# Tuning a nanobody against an excisionase-family DNA binding domain

A tyrosine stands on a helix near the C-terminus of the target, an excisionase-family DNA binding domain from Mycobacteriaceae. It belongs to a patch of leucines and other nonpolar residues, bordered by loops carrying charged side chains.

Target sequence: MTVEANTLAAQIAALITAAQVATTPSPREPLVPTLFTVPEAAKHLRCAESTVWQLLRARELRSTRVGRRRFIPADAITEYLAGMSA

Starting nanobody (VHH): EVQLVESGGGLVQPGGSLRLSCAASGRTDSIGALGWFRQAPGQEREFVALIFVILGRTDYSDSAKGRFTISRDNAKNTVYLQMNSLKPEDTGVYFCAAKLLGIDGPVYWGQGTQVTVSS

Structure prediction before any mutation:
Amino acid sequence: MTVEANTLAAQIAALITAAQVATTPSPREPLVPTLFTVPEAAKHLRCAESTVWQLLRARELRSTRVGRRRFIPADAITEYLAGMSA
Amino acid sequence: EVQLVESGGGLVQPGGSLRLSCAASGRTDSIGALGWFRQAPGQEREFVALIFVILGRTDYSDSAKGRFTISRDNAKNTVYLQMNSLKPEDTGVYFCAAKLLGIDGPVYWGQGTQVTVSS
């Protein structure tokens, strides 16, 4: 009996966790904006703004509001590309 | 709620090519990412290739880059892995994986298909 399914689920979780730890918000991320507007996120991801809105609606990309405007944290983009936060 | 069935594995000589297929069924409209992983005997399962459904971007491990291509058929809920310039080191069981939409979306796995690269 192999435990390959459990091991692989653990590997995926570990990959996601390692990516999160490696990209944990730290003082060393001052070289990029903390928050992106939707147009800025689209440029960063090299996709259309409508694609960013699709990601937001699908809850694939974390966002926050500052006042009446919606922004995408830089680490949310990193987490999405590297895997998932649990 | 998602079932994945891999096919296309087999025995191939070094330098040869294979195309793996993964047919998804069930709640396929909720899939956010599809990918391929592989496991050689006595080793941990490792990432090979990933496609983000909404973004459309692909990602590859270093060992796959330049030799393997992941693609998706819009009409058939099928993801492919084209493997060229195969090496004995590529031998292993290849698994299809699908992650559902959402930050906490679950991951489903196929049964795996054997790829053997040998003279």

Residues are numbered sequentially along each chain, without an antibody scheme. All structures and effects on binding here are computed, and none has been checked by experiment.

The nanobody's CDR2 loop initially covers the nonpolar patch around target Tyr80, while CDR3 lies along target residues 58 to 60. Each candidate is built on the best design so far, the incumbent, and compared with it. Mutations always refer to the nanobody.

## Leu55Tyr/Arg57Tyr/Leu101Asn

Nanobody Leu55 packs against target Cys47 and Tyr80. Its CDR2 neighbor Arg57 hydrogen-bonds to the backbone of target Leu45 and touches Leu81, while in CDR3, Leu101 rests on target Ala58 and Glu60.

Predicted affinity is much lower, and the model finds no reliable binding arrangement. The tyrosines may fit poorly, or asparagine may offer too little nonpolar surface, but these effects cannot be separated.

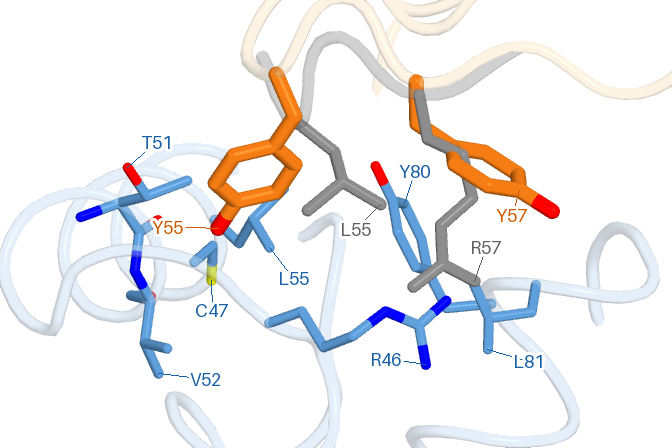
Leu55Tyr/Arg57Tyr overlaid on the earlier pose near target Cys47, Tyr80 and Leu81, with old side chains gray, new ones orange and target residues blue. Only one of the repeated predictions is pictured each time, with dashes for its possible hydrogen bonds; only those that persist from model to model count as bonds in the text.

## Leu55Asp/Val107Leu

Aspartate replaces the leucine lying against target Cys47 and Tyr80, and CDR3's Val107, which has no consistent target contact, becomes leucine.

The candidate has far lower predicted affinity and an uncertain placement. Aspartate is the likelier cause, since burying a carboxylate against nonpolar groups strips away its water with little compensation.

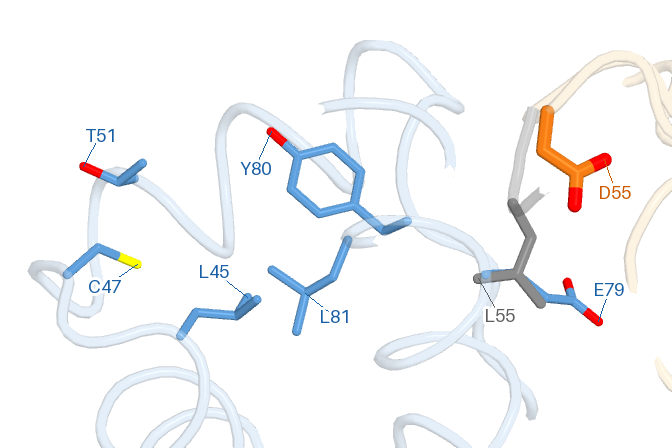
Leu55Asp near target Cys47, Tyr80 and Leu81.

## Arg57Trp/Gly102Arg

Both original residues make hydrogen bonds: Arg57 to the backbone of target Leu45, and CDR3's Gly102, through its own backbone, to target Glu60.

Predicted affinity falls sharply, with no dependable model of the complex. Tryptophan may be unable to reproduce arginine's flexible reach, and a side chain at 102 may crowd the loop's close approach.

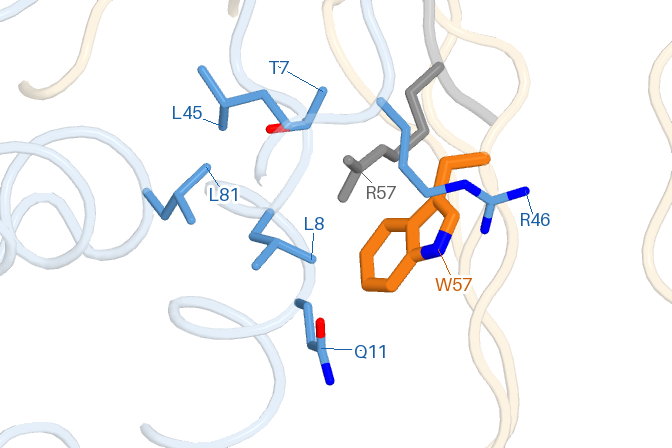
Arg57Trp near target Leu45, Arg46 and Leu81.

## Phe52Arg/Leu101Asp

In CDR2, Phe52 packs on target Tyr80 and Leu81. This candidate puts a charge there and another in place of Leu101, beside target Ala58 and Glu60.

Its predicted affinity is much lower, and its pose is unresolved. Arginine plausibly suits the nonpolar patch poorly, while aspartate could repel the target's glutamate.

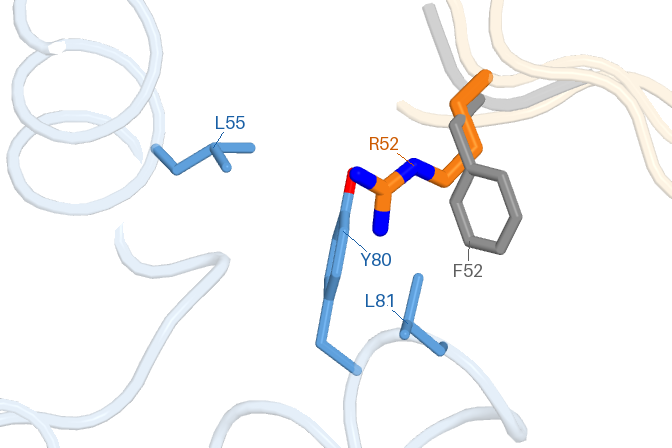
Phe52Arg superimposed on the earlier pose, with target Leu55, Tyr80 and Leu81.

## Ile54Pro/Leu55Arg

Ile54, also in CDR2, touches target Gln54 and Leu55. It changes together with the nanobody's own Leu55, the partner of target Cys47 and Tyr80.

The result is far lower predicted affinity, without a trustworthy pose. Proline restricts the backbone and arginine brings charge to a greasy contact, so either could unseat CDR2. The starting design remains the incumbent.

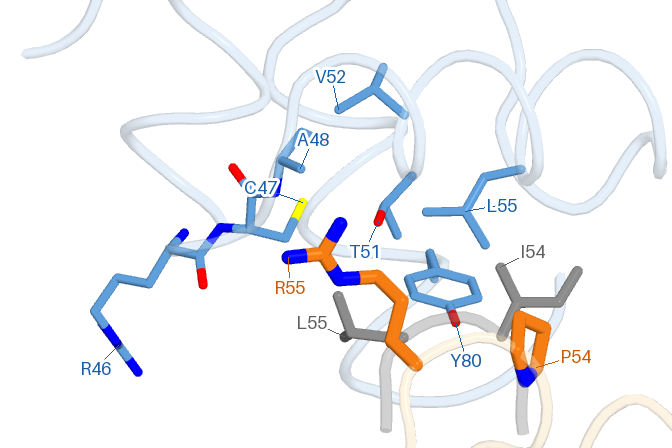
Ile54Pro/Leu55Arg placed on the earlier pose near target Cys47, Leu55 and Tyr80.

## Leu101Lys/Val107Ile

Lysine replaces the leucine on target Ala58 and Glu60, and Val107, still without a regular partner, grows by one carbon.

Predicted affinity is higher, and this candidate becomes the incumbent. Lys101 packs on target Glu60 but gives up Ala58, while Ile107 reaches target Met84. The added nonpolar contact could explain the gain. So could a positive charge near glutamate, although no salt bridge appears.

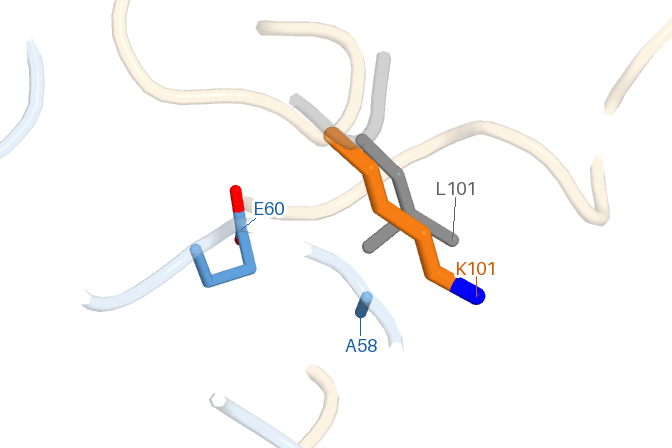
Leu101Lys beside target Ala58 and Glu60.

## Ala33Lys/Gly105Ser

Ala33 in CDR1 only grazes target Met84, and Gly105 in CDR3 makes no lasting contact.

The pair gives higher predicted affinity, and both mutations are carried forward. Lys33 packs against target Tyr80 and Gly83 and hydrogen-bonds to the Tyr80 backbone, while Ser105 has no stable partner. Elsewhere, nanobody Leu50 meets target Gly83, Lys101 regains target Ala58, and Gly102 forms a backbone-to-backbone hydrogen bond with that alanine.

Carbonyls at the end of a helix often lack partners, which could make lysine's long, positively charged donor a good match. An indirect contribution from serine remains possible.

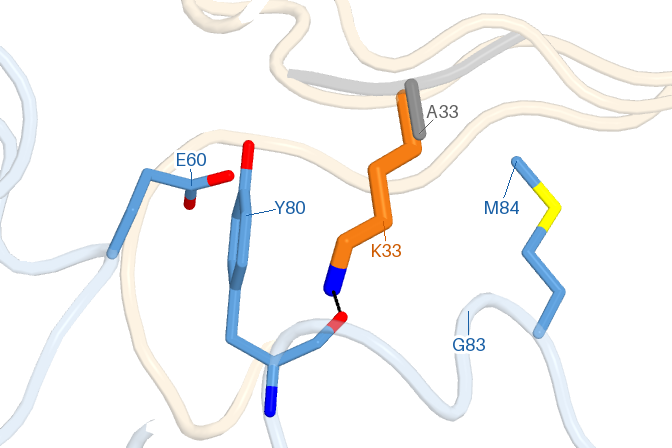
Ala33Lys with target Tyr80, Gly83 and Met84.

## Lys33Glu/Phe52Tyr/Lys101Leu

This candidate reverses the charge that meets the target's Tyr80 backbone and adds a hydroxyl to Phe52, which now touches target Tyr80, Leu81 and Gly83. It also restores leucine against target Ala58 and Glu60.

Predicted affinity drops steeply, and no convincing pose emerges. Leu101 was compatible with the starting complex, so suspicion falls on the others: glutamate cannot donate lysine's hydrogen bond, and the hydroxyl may lack room.

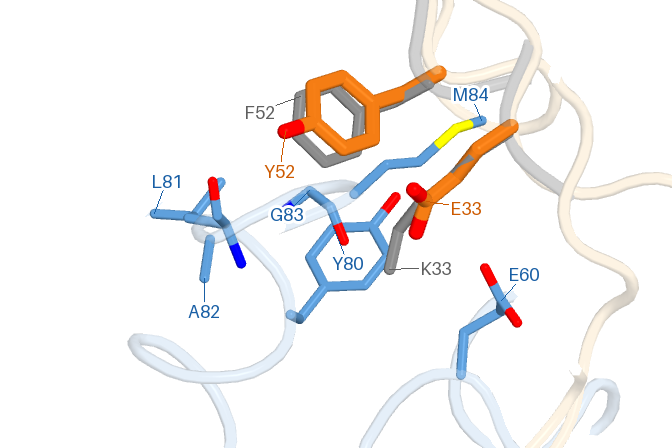
Lys33Glu/Phe52Tyr overlaid on the earlier pose near target Tyr80, Leu81 and Gly83.

## Phe52Val/Gly102Lys

Valine replaces the ring on target Tyr80, Leu81 and Gly83. Lysine replaces the glycine whose backbone bonds to target Ala58 and Glu60.

Much lower predicted affinity follows, with the nanobody's position left in doubt. Valine probably covers too little of the patch, and position 102 may have no space for a side chain.

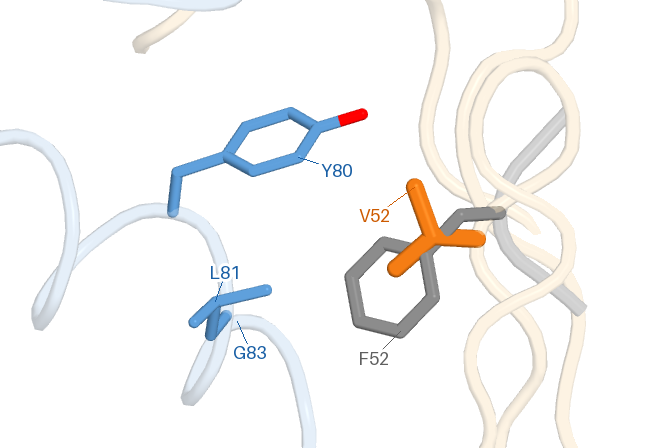
Phe52Val near target Tyr80, Leu81 and Gly83.

## Leu34Thr/Gly35Ser/Ile54Leu

CDR1 residues Leu34 and Gly35 just brush target Met84, whereas Ile54 packs on target Gln54 and Leu55.

Although the changes look modest, predicted affinity is far lower and the complex cannot be modeled reliably. The original contacts offer little explanation. Shifted branching at 54 or disturbed packing within the nanobody are both possibilities.

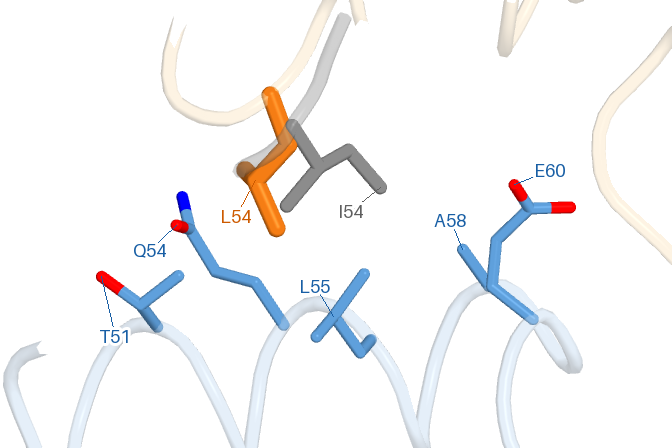
Ile54Leu set on the earlier pose beside target Thr51, Gln54 and Leu55.

## Phe52Ile/Arg57Phe/Ile103Trp

Phe52 covers target Tyr80, Leu81 and Gly83, and Arg57 bonds to the target's Leu45 backbone. In CDR3, Ile103 makes a backbone-to-backbone hydrogen bond with target Arg59 and packs on Arg62.

Predicted affinity is lower. Ile52 keeps target Tyr80 and Leu81 but loses Gly83, and Phe57 touches target Leu81 without any hydrogen bond. Trp103 preserves the backbone bond and spreads over target Arg59, Glu60 and Arg62. Nanobody Lys33 and Ile54 also pick up target Met84 and Thr51, respectively. The extra packing apparently does not offset the losses in CDR2.

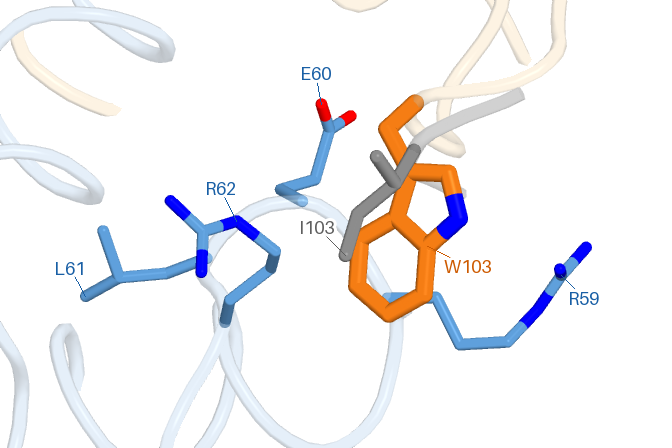
Ile103Trp alongside target Arg59, Glu60 and Arg62.

## Ile54Thr/Leu55Phe/Gly102Asp

These mutations alter Ile54 on target Gln54 and Leu55, nanobody Leu55 on target Cys47 and Tyr80, and Gly102 along target Ala58 and Glu60.

The candidate's predicted affinity is much lower, with no settled binding mode. Threonine removes nonpolar surface, phenylalanine adds bulk, and aspartate brings negative charge near glutamate. Any of these could be responsible.

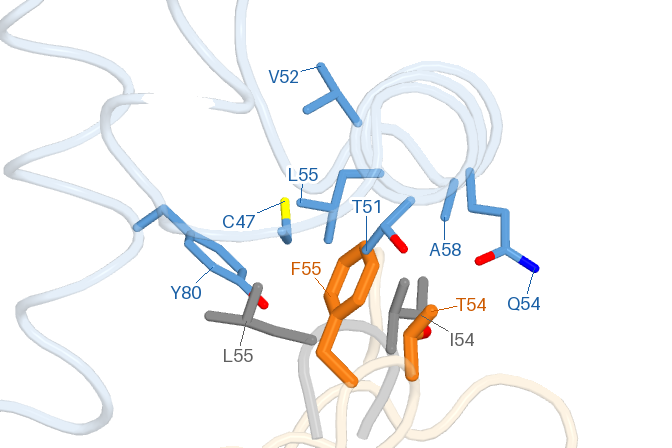
Ile54Thr/Leu55Phe superimposed on the earlier pose near target Cys47, Gln54, Leu55 and Tyr80.

## Leu50Ala/Ile54Val/Leu100Gln

Leu50 in CDR2 packs on target Gly83 and Met84, Ile54 lies on target Gln54 and Leu55, and CDR3's Leu100 skims target Glu60.

Predicted affinity is far lower. Ala50 scarcely reaches target Met84, Val54 retains both partners, and Gln100 has no regular contact. Nanobody Lys33 gains target Met84 and Arg57 gains target Leu81, but Gly102 loses its hydrogen bond to target Glu60. Trimming these side chains may leave gaps and loosen CDR3.

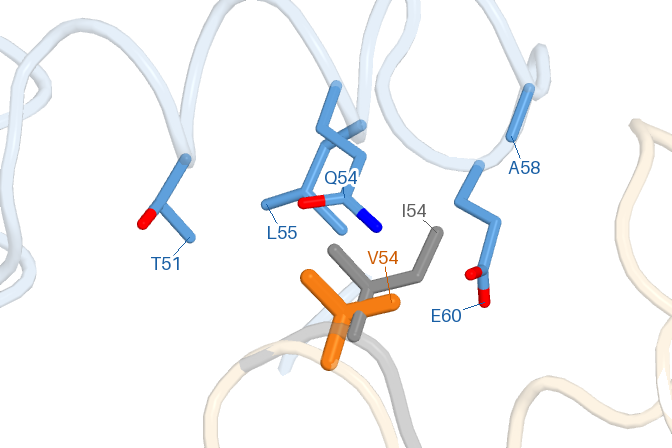
Ile54Val beside target Gln54 and Leu55.

## Leu50Met/Ile54Tyr/Arg57Phe

All these changes fall in CDR2: Leu50 against target Gly83 and Met84, Ile54 against target Gln54 and Leu55, and Arg57 at the target's Leu45 backbone.

A large fall in predicted affinity comes with an indeterminate pose. Phenylalanine cannot supply arginine's hydrogen bond, but an earlier candidate kept its pose with Phe57, suggesting that tyrosine or methionine adds a problem of fit.

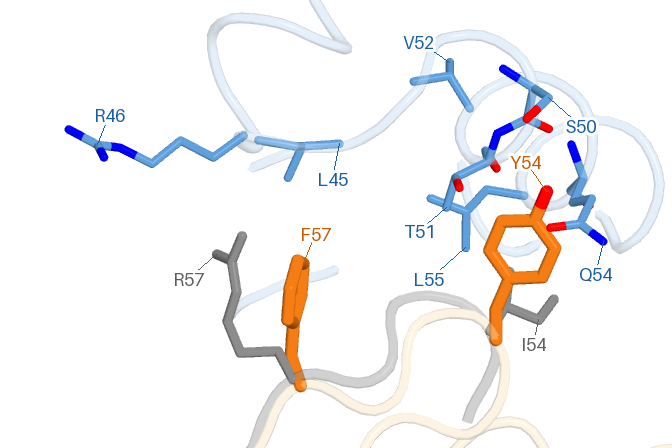
Ile54Tyr/Arg57Phe overlaid on the earlier pose near target Leu45, Gln54 and Leu55.

## Phe52Gln/Arg57Tyr

Glutamine replaces the ring covering target Tyr80, Leu81 and Gly83, while tyrosine replaces the arginine bonded to target Leu45.

Predicted affinity is much lower. Gln52 touches and hydrogen-bonds to target Tyr80 but leaves Leu81 and Gly83, and Tyr57 packs on target Leu81 without the Leu45 bond. Nanobody Lys33 loses target Gly83, Leu50 loses target Met84, and Gly102 loses its bond to target Ala58. The new hydrogen bond seems poor compensation for this wider loosening.

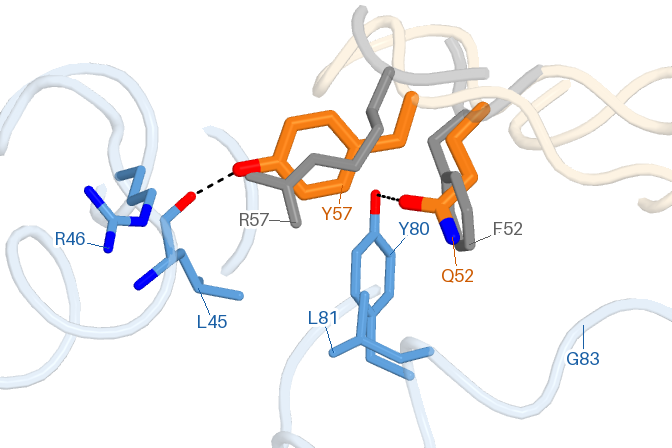
Phe52Gln/Arg57Tyr with target Leu45, Tyr80 and Leu81.

## Gly56Arg/Leu100Ile/Lys101Phe

Gly56 in CDR2 has no persistent contact, Leu100 lightly touches target Glu60, and Lys101 packs on target Ala58 and Glu60.

With higher predicted affinity, this candidate takes over as incumbent. Arg56 finds no steady partner, Ile100 still only grazes target Glu60, and Phe101 keeps lysine's contacts. Nanobody Lys33 trades packing on target Gly83 for a hydrogen bond to its backbone and gains target Met84. Meanwhile, Phe52 loses target Gly83 and Lys99 loses target Met84.

A broad ring may cover the surface at 101 better, and positive charge is evidently dispensable there. The contacts do not reveal which mutation matters most.

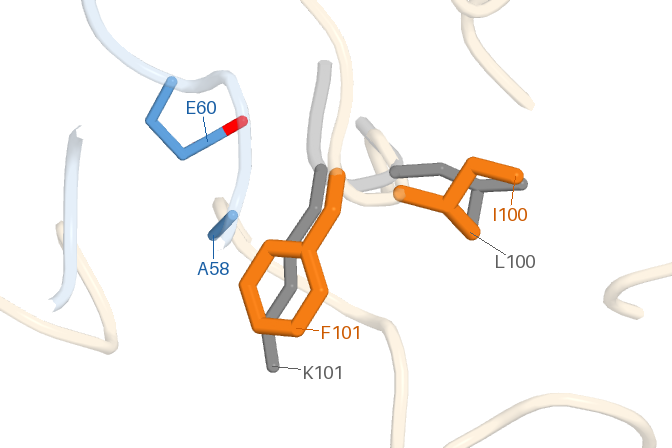
Leu100Ile/Lys101Phe near target Ala58 and Glu60.

## Phe52Leu/Ile54Ala/Ile103Val

Each side chain shrinks: Phe52 on target Tyr80 and Leu81, Ile54 on target Gln54 and Leu55, and Ile103 at target Arg59 and Arg62.

The modeled affinity is much lower. Leu52 keeps only target Tyr80, and Ala54 only target Leu55. Val103 retains the backbone bond and touches target Glu60 and Arg62. Nanobody Lys33 and Lys99 regain packing on target Gly83 and Met84, respectively, while Leu50 loses Met84. Thinner coverage by CDR2 is the likeliest explanation.

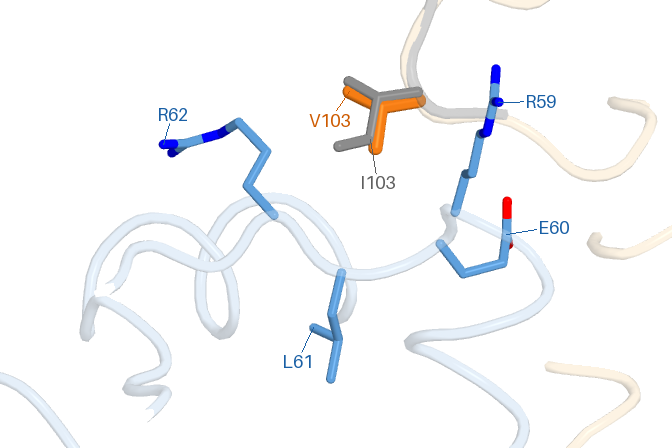
Ile103Val alongside target Arg59, Glu60 and Arg62.

## What the target wants from a binder

The best design carries Ala33Lys/Gly56Arg/Leu100Ile/Leu101Phe/Gly105Ser/Val107Ile relative to the start. Its predicted affinity is much higher, and its interface is modeled with confidence.

Final sequence: EVQLVESGGGLVQPGGSLRLSCAASGRTDSIGKLGWFRQAPGQEREFVALIFVILRRTDYSDSAKGRFTISRDNAKNTVYLQMNSLKPEDTGVYFCAAKIFGIDSPIYWGQGTQVTVSS

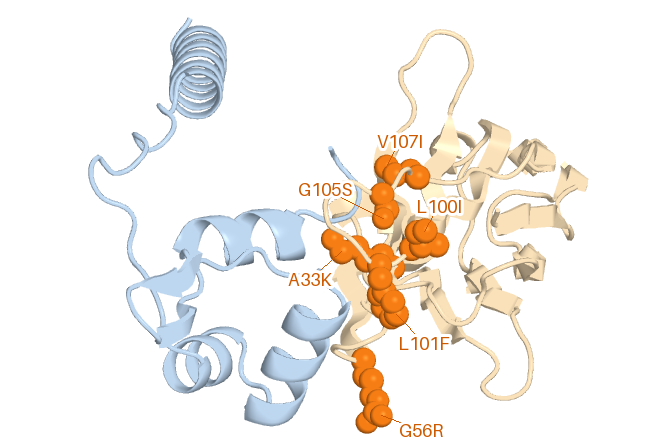
The final complex, with the target pale blue, the nanobody pale orange and side chains that differ from the start as orange spheres.

The predictions favor a closely fitted CDR2: Phe52 on target Tyr80 and Leu81, Ile54 on target Gln54 and Leu55, and nanobody Leu55 on target Cys47 and Tyr80. Nonpolar side chains also suit target Met84, which meets nanobody Phe37, Leu50, Ala97 and Ile107.

Around this core, long hydrogen-bond donors are favored, with Lys33 reaching the target's Tyr80 and Gly83 backbone and Arg57 reaching its Leu45 backbone. CDR3 holds target residues 58 to 60 through the backbones of Gly102 and Ile103. The bond at 103 survives different side chains, and both lysine and phenylalanine at 101 appear in improved candidates.

Because mutations always came in groups, individual preferences remain inferences. Still, the predictions argue against charging or reshaping nanobody positions 52, 54 and 55, shortening Leu50, putting an aromatic ring at 57, giving Gly102 a charged side chain, or placing an acid at 33 or 101.